# Reshaping a minibinder for a Bacillota response regulator

The target is a response regulator transcription factor from Bacillota.

Target sequence: MLYLNKWKKEVGPRMAKILIVEDEKSINDLILMNLSLVGHICSQAFDGNETLSVLNECNPDLILLDVMIPYRDGFSLMQEKIFKEVPVIFLTAKDSVADKVKGLNLGADDYITKPFEAVELIARVDAVLRERKNFLSQNL

Starting minibinder: MTLAEEFLALIEKIKVLQQKGYKDMTKEERKEAQKIMQKIAKLKNKLYDEAEKSGEMEEFEYYREQFAEVAKVQLLNQLEEAAQ

Every structure and binding effect described here is a computer prediction, not a measurement.

## The binder's second and third helices

What do Asn45Pro and Gln74Tyr do to the starting binder? They are predicted to be very damaging. Asn45, in helix 2, hydrogen-bonds to the backbone of target Cys42, which proline's side chain cannot do. Tyr74, in helix 3, still meets target Leu37, but a salt bridge to target Lys17 and a hydrogen bond to target Asn34 disappear. The starting design remains the incumbent, the best so far and the basis for the next step.

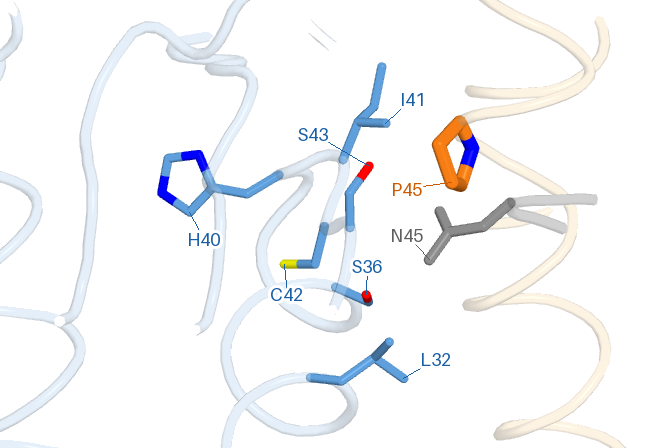
Asn45Pro near target Ile41 and Cys42, with the old side chain gray, the new one orange and target residues blue. Each close-up shows one of several predicted models, with close polar atoms joined by dashes; the text follows the consensus of the predictions, so the two can differ.

How about Gln38Leu with Leu79Ala? This pair is predicted to be helpful, and both replacements enter the incumbent. Leu38 lies against target Asp29 and Met33 as glutamine did, and may suit the greasy methionine better. Ala79 gives up only a faint touch on target Val119. Neither can be credited alone.

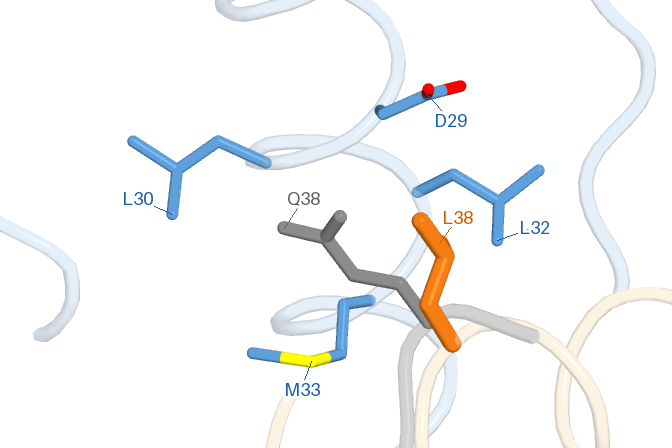
Gln38Leu beside target Asp29 and Met33.

What if Asn45Pro comes with Gln34Lys and Arg64Met? The trio is predicted to be tolerated, though it is not kept. Pro45 loses the hydrogen bond but rests against target Ile41 and Cys42, Lys34 still meets target Met33, and position 64 makes no lasting contact. New packing around target Leu32 and Met33 may compensate for the lost bond.

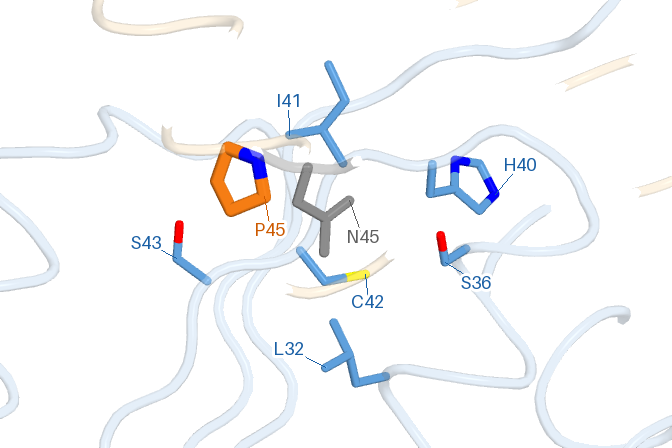
Asn45Pro among target Leu32, Ile41 and Cys42.

## Around target Leu37 and Ile41

How does helix 3 take Phe67Asn, Leu75Ile and Gln78Tyr? By the model, this variant is far less likely to bind. Asn67 bonds to the backbone of target Ser36 but no longer covers target Leu37, and Ile75 only grazes target Val38. Tyr78 trades the hydrogen bond to target Asn34 for contact with target Leu37 and Ala118. Poorer coverage of this hydrophobic patch is a plausible cause.

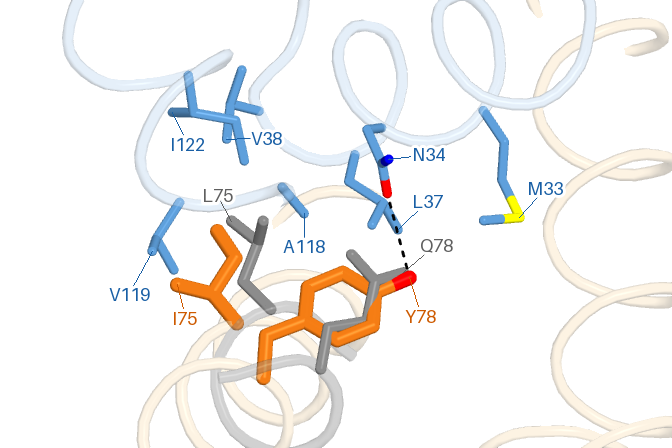
Gln78Tyr and Leu75Ile near target Asn34, Leu37 and Val38, with the old binder overlaid on the new pose.

What follows from Lys42Leu, Phe60Leu and Leu75Tyr? The step is predicted to be very harmful. Leu42 gives up a salt bridge to target Asp29, and Leu60 loses a glancing contact with target Ile41. The bulkier Tyr75 keeps target Val38 but leaves target Leu37 for Ile122. Binder Lys44 also loses its hydrogen bonds to the target backbone, so the blame may be shared.

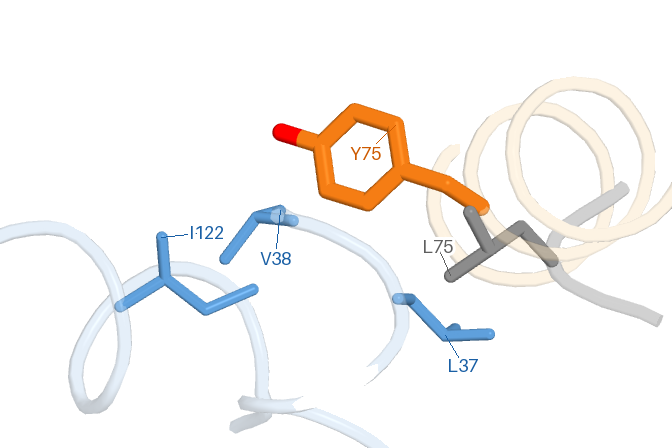
Leu75Tyr beside target Leu37, Val38 and Ile122.

And Asn45Pro paired with Tyr48Leu? The model finds this binder less likely to bind. The hydrogen bonds to target Cys42 and Asn34 go, while Leu48 keeps target Lys17 and Ile41 and swaps target Met15 for Trp7. Since proline was tolerated in other company, losing the broad aromatic ring may contribute.

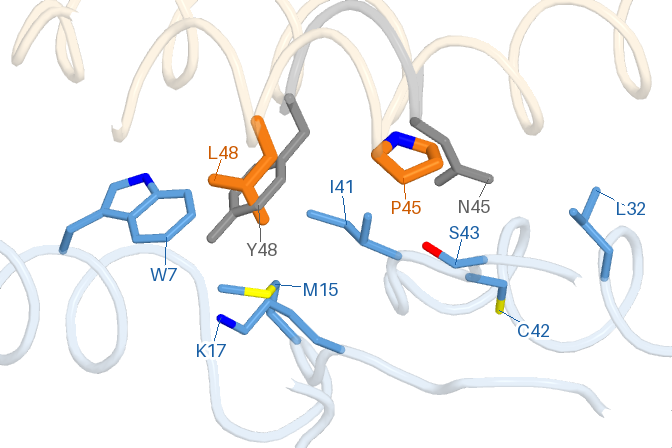
Asn45Pro and Tyr48Leu near target Lys17, Ile41 and Cys42.

Where do Lys44Glu, Ala71Tyr and Leu75Ala lead? They are predicted to be severely damaging, and the binder cannot be placed reliably. In the incumbent, Lys44 donates hydrogen bonds to the backbone of target Ser36 and His40, which glutamate cannot do. Tyr71 might crowd target Leu37, while Ala75 might leave it exposed.

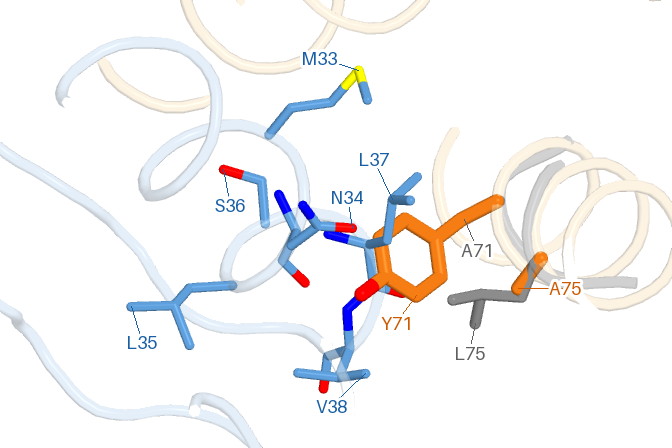
Ala71Tyr and Leu75Ala near target Leu37 and Val38, overlaid on the incumbent's pose.

Do Tyr48Glu and Glu61Asp change the picture? They make binding much less likely, by the model, and leave no trustworthy structure. Tyr48 normally spans target Met15, Lys17 and Ile41, a largely nonpolar surface that a carboxylate would probably cover poorly. Glu61 has no regular target partner.

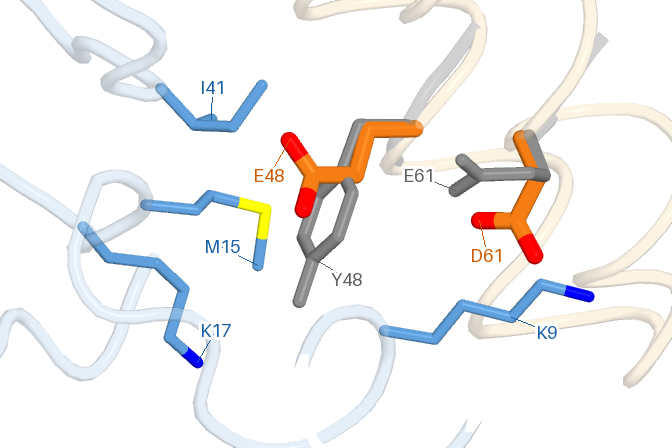
Tyr48Glu and Glu61Asp with target Met15, Lys17 and Ile41, overlaid on the incumbent's pose.

## Along the target helix from Asp29 to Leu37

What happens with Leu38Thr, Lys42Val and Lys44Tyr? Together they are predicted to be advantageous, and all three join the incumbent. Thr38 keeps target Asp29 and Met33 as neighbors. Val42 stays on target Leu32, shedding both the salt bridge to target Asp29 and a likely repulsion from target Lys25. Tyr44 exchanges hydrogen bonds to the backbone for contact with target Ile41, and binder Gln34, Met37 and Ala41 gain packing on target Leu30 or Met33. A better nonpolar fit may outweigh the lost polar bonds.

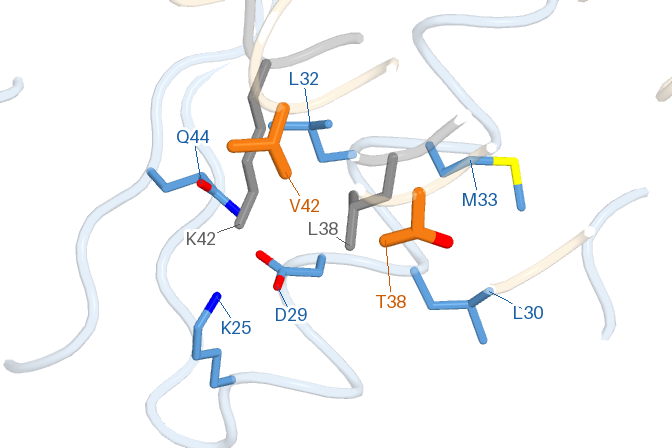
Lys42Val and Leu38Thr near target Lys25, Asp29, Leu32 and Met33.

How does this incumbent respond to Met37Gln and Gln78Arg? The pair is predicted to be highly damaging, with no dependable placement on the target. Glutamine puts a polar group where Met37 met target Met33, and the longer, charged arginine may fail to reproduce Gln78's hydrogen bond to target Asn34.

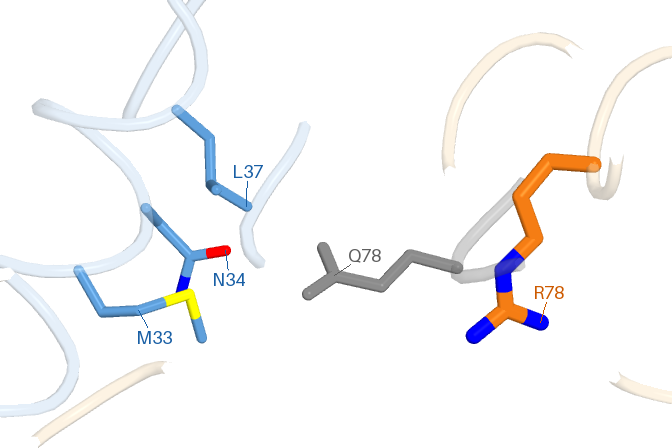
Gln78Arg near target Asn34 and Leu37, overlaid on the incumbent's pose.

What of Phe60Tyr, Glu61Asp and Ala71Val? Binding becomes far less likely in the model. Val71 still meets target Leu37, Tyr60 brushes target Ile41, and Asp61 stays out of contact. However, binder Gln34, Met37 and Gln74 all lose packing. The branched valine may hold the surfaces apart, although this step does not isolate it.

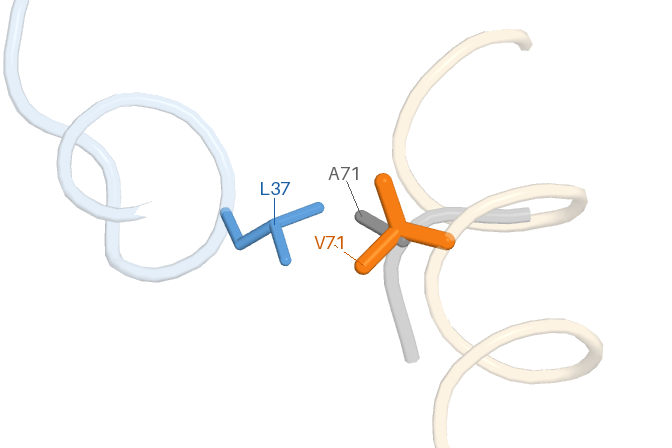
Ala71Val beside target Leu37.

What comes of Thr38Leu with Arg64Gln? They are predicted to be harmless, and the incumbent stands. Leu38 touches target Asp29 and Met33 just as threonine does, though some nearby packing fades, and Gln64 lets go of target Trp7. This hints that the earlier gain owed more to positions 42 and 44 than to threonine.

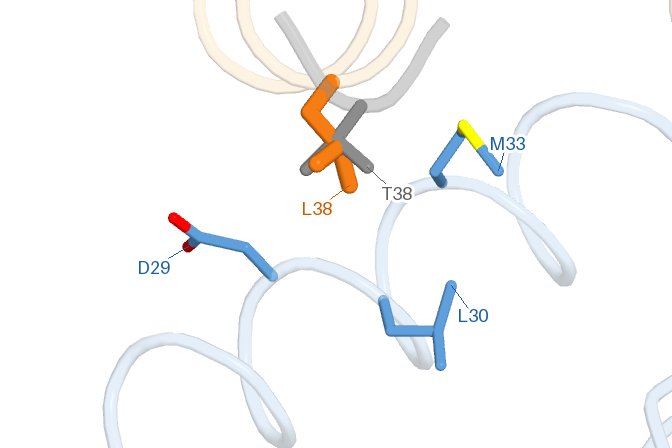
Thr38Leu beside target Asp29, Leu30 and Met33.

## Toward the target's N-terminus

Does shortening two acids, through Glu52Asp and Glu61Asp, matter? The change is predicted to be tolerated, but is not carried forward. Asp52 loses the salt bridge to target Lys17, and position 61 remains without a partner. Either the bridge is dispensable or new helix 3 contacts with target Tyr3 and Trp7 offset its loss.

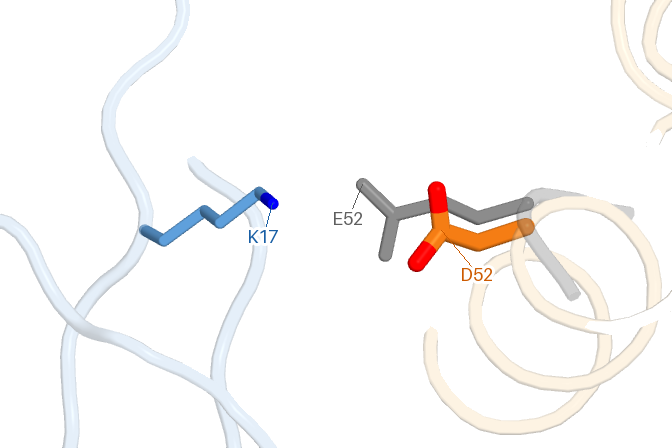
Glu52Asp with target Lys17.

And Ser54Thr, Met57Glu and Ala68Ser? These too are predicted to be harmless, leaving the incumbent in place. None of the original residues holds on to the target, and only Glu57 gains a contact, with target Tyr3, to no evident benefit.

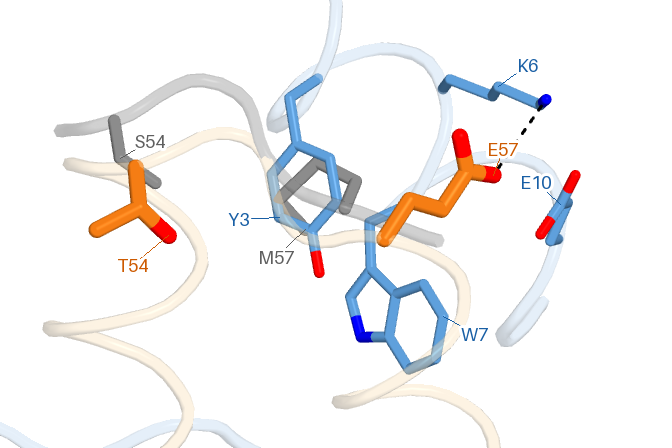
Met57Glu and Ser54Thr near target Tyr3 and Trp7.

## Across the middle of the interface and its flanks

What is the effect of Ala41Leu and Phe67Tyr? They are predicted to be very harmful, and the bound arrangement becomes uncertain. Ala41 sits against target Met33, where leucine may not fit. Phe67 covers target Ser36 and Leu37, where an added hydroxyl could be buried without a partner.

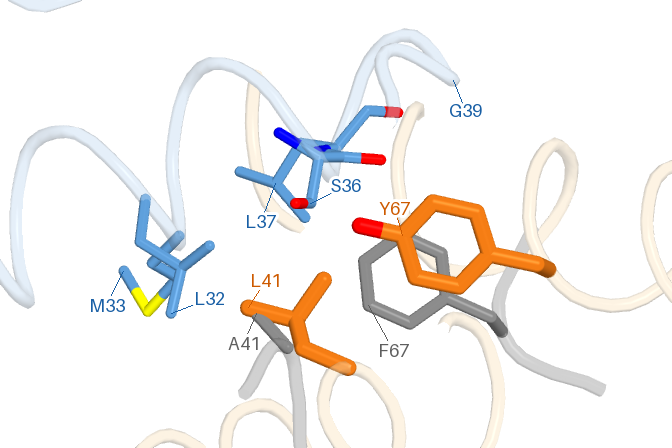
Phe67Tyr and Ala41Leu near target Met33, Ser36 and Leu37.

How do Val42Glu and Asn45Ser fare? By the model, the result is much less likely to bind. Ser45 keeps the bond to the backbone of target Cys42, but loses asparagine's packing and its hydrogen bond to target Ser36. Glu42 still reaches target Leu32, yet may be repelled by target Asp29. Binder Thr38 and Ala41 also part from target Met33.

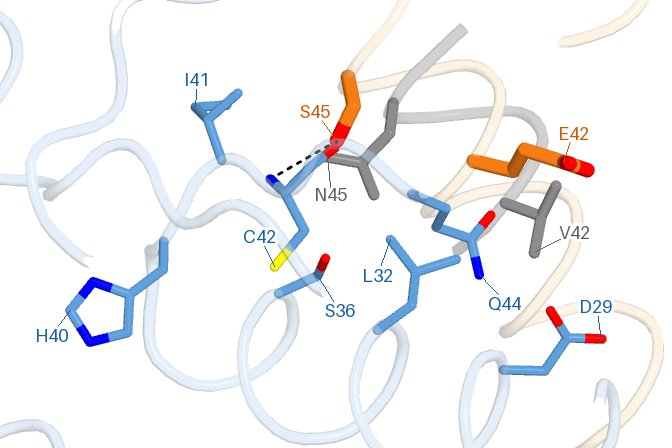
Asn45Ser and Val42Glu near target Asp29, Leu32, Ser36 and Cys42.

What about Thr38Tyr, Glu58Ala and Gln78Glu? The combination is predicted to be strongly damaging. Tyr38 gains a hydrogen bond to target Asp29, but the binder shifts and loses packing on target Leu30 and Met33. Glu78 no longer bonds to target Asn34, and position 58 stays uninvolved. One new hydrogen bond apparently cannot pay for a disturbed fit.

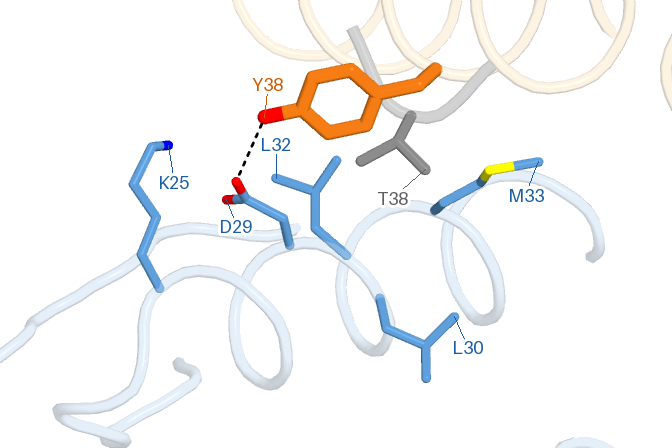
Thr38Tyr beside target Asp29, Leu30 and Met33.

Do Tyr44Phe and Gln78Met make a difference? The pair is predicted to be tolerated, without displacing the incumbent. Phe44 keeps the contact with target Ile41, suggesting that the ring matters more than the hydroxyl. Met78 gives up the bond to target Asn34 but leans on target Leu37, perhaps an even trade.

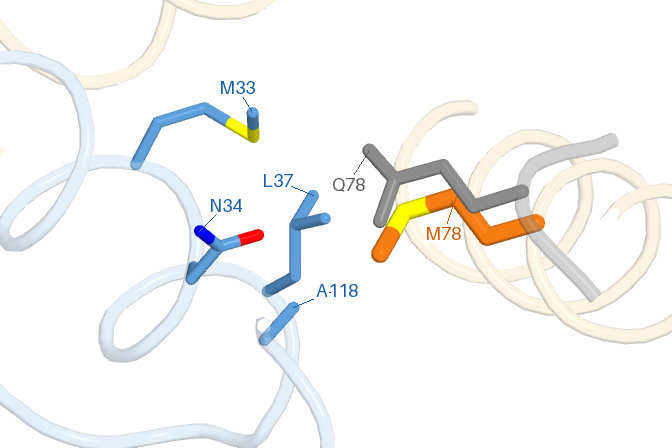
Gln78Met near target Asn34 and Leu37.

What do Val42Ala and Tyr48Glu bring? They are predicted to be very harmful, and no reliable complex emerges. Alanine offers target Leu32 less surface, while glutamate removes the ring lying across target Lys17 and Ile41. Both steps containing Tyr48Glu end this way, which casts suspicion on it, though it is never tested alone.

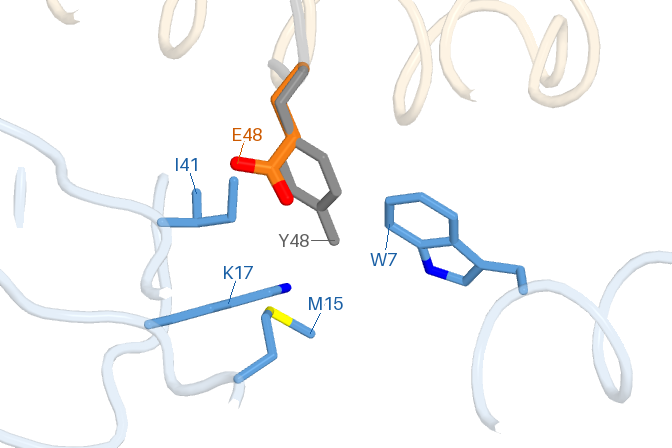
Tyr48Glu near target Lys17 and Ile41, overlaid on the incumbent's pose.

## The whole interface

The best design carries Gln38Thr, Lys42Val, Lys44Tyr and Leu79Ala. By the model, it is far more likely to bind than the starting binder.

Final sequence: MTLAEEFLALIEKIKVLQQKGYKDMTKEERKEAQKIMTKIAVLYNKLYDEAEKSGEMEEFEYYREQFAEVAKVQLLNQAEEAAQ

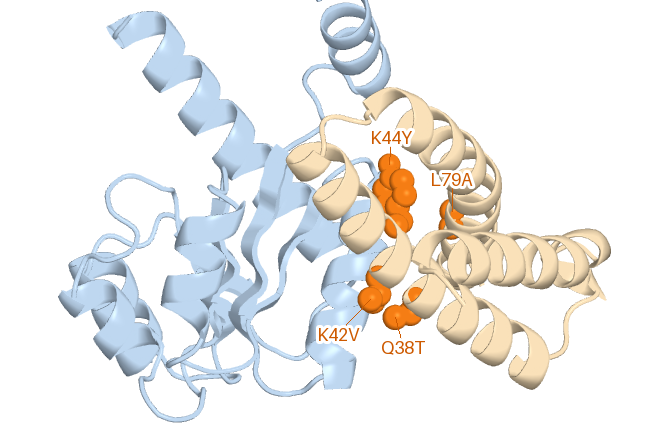
The final complex, with the target pale blue, the binder pale orange and side chains that differ from the start as orange spheres.

The predictions favor a close, mostly nonpolar fit over target Leu32, Met33, Leu37 and Ile41. On binder helix 2, that means methionine at 37, threonine or leucine at 38, a small alanine at 41, an uncharged valine at 42, and aromatic rings at 44 and 48. Asn45 supplies both packing and hydrogen bonds, although proline is tolerated there in one combination.

On helix 3, they favor Phe67, Ala71, Gln74 and Leu75 gathered around target Leu37, with glutamine or methionine at 78. The salt bridge from binder Glu52 appears negotiable, as do positions 54, 57, 64 and 68.

The changes to avoid, as far as these combined replacements can show, are charge at 48 or 78, an acid at 42 or 44, added polarity at 37 or 67, tyrosine at 38 or 74, extra bulk at 41 or 71, and reshaping Leu75. Across these models, preserving the snug hydrophobic fit seems to count for more than any single hydrogen bond or salt bridge.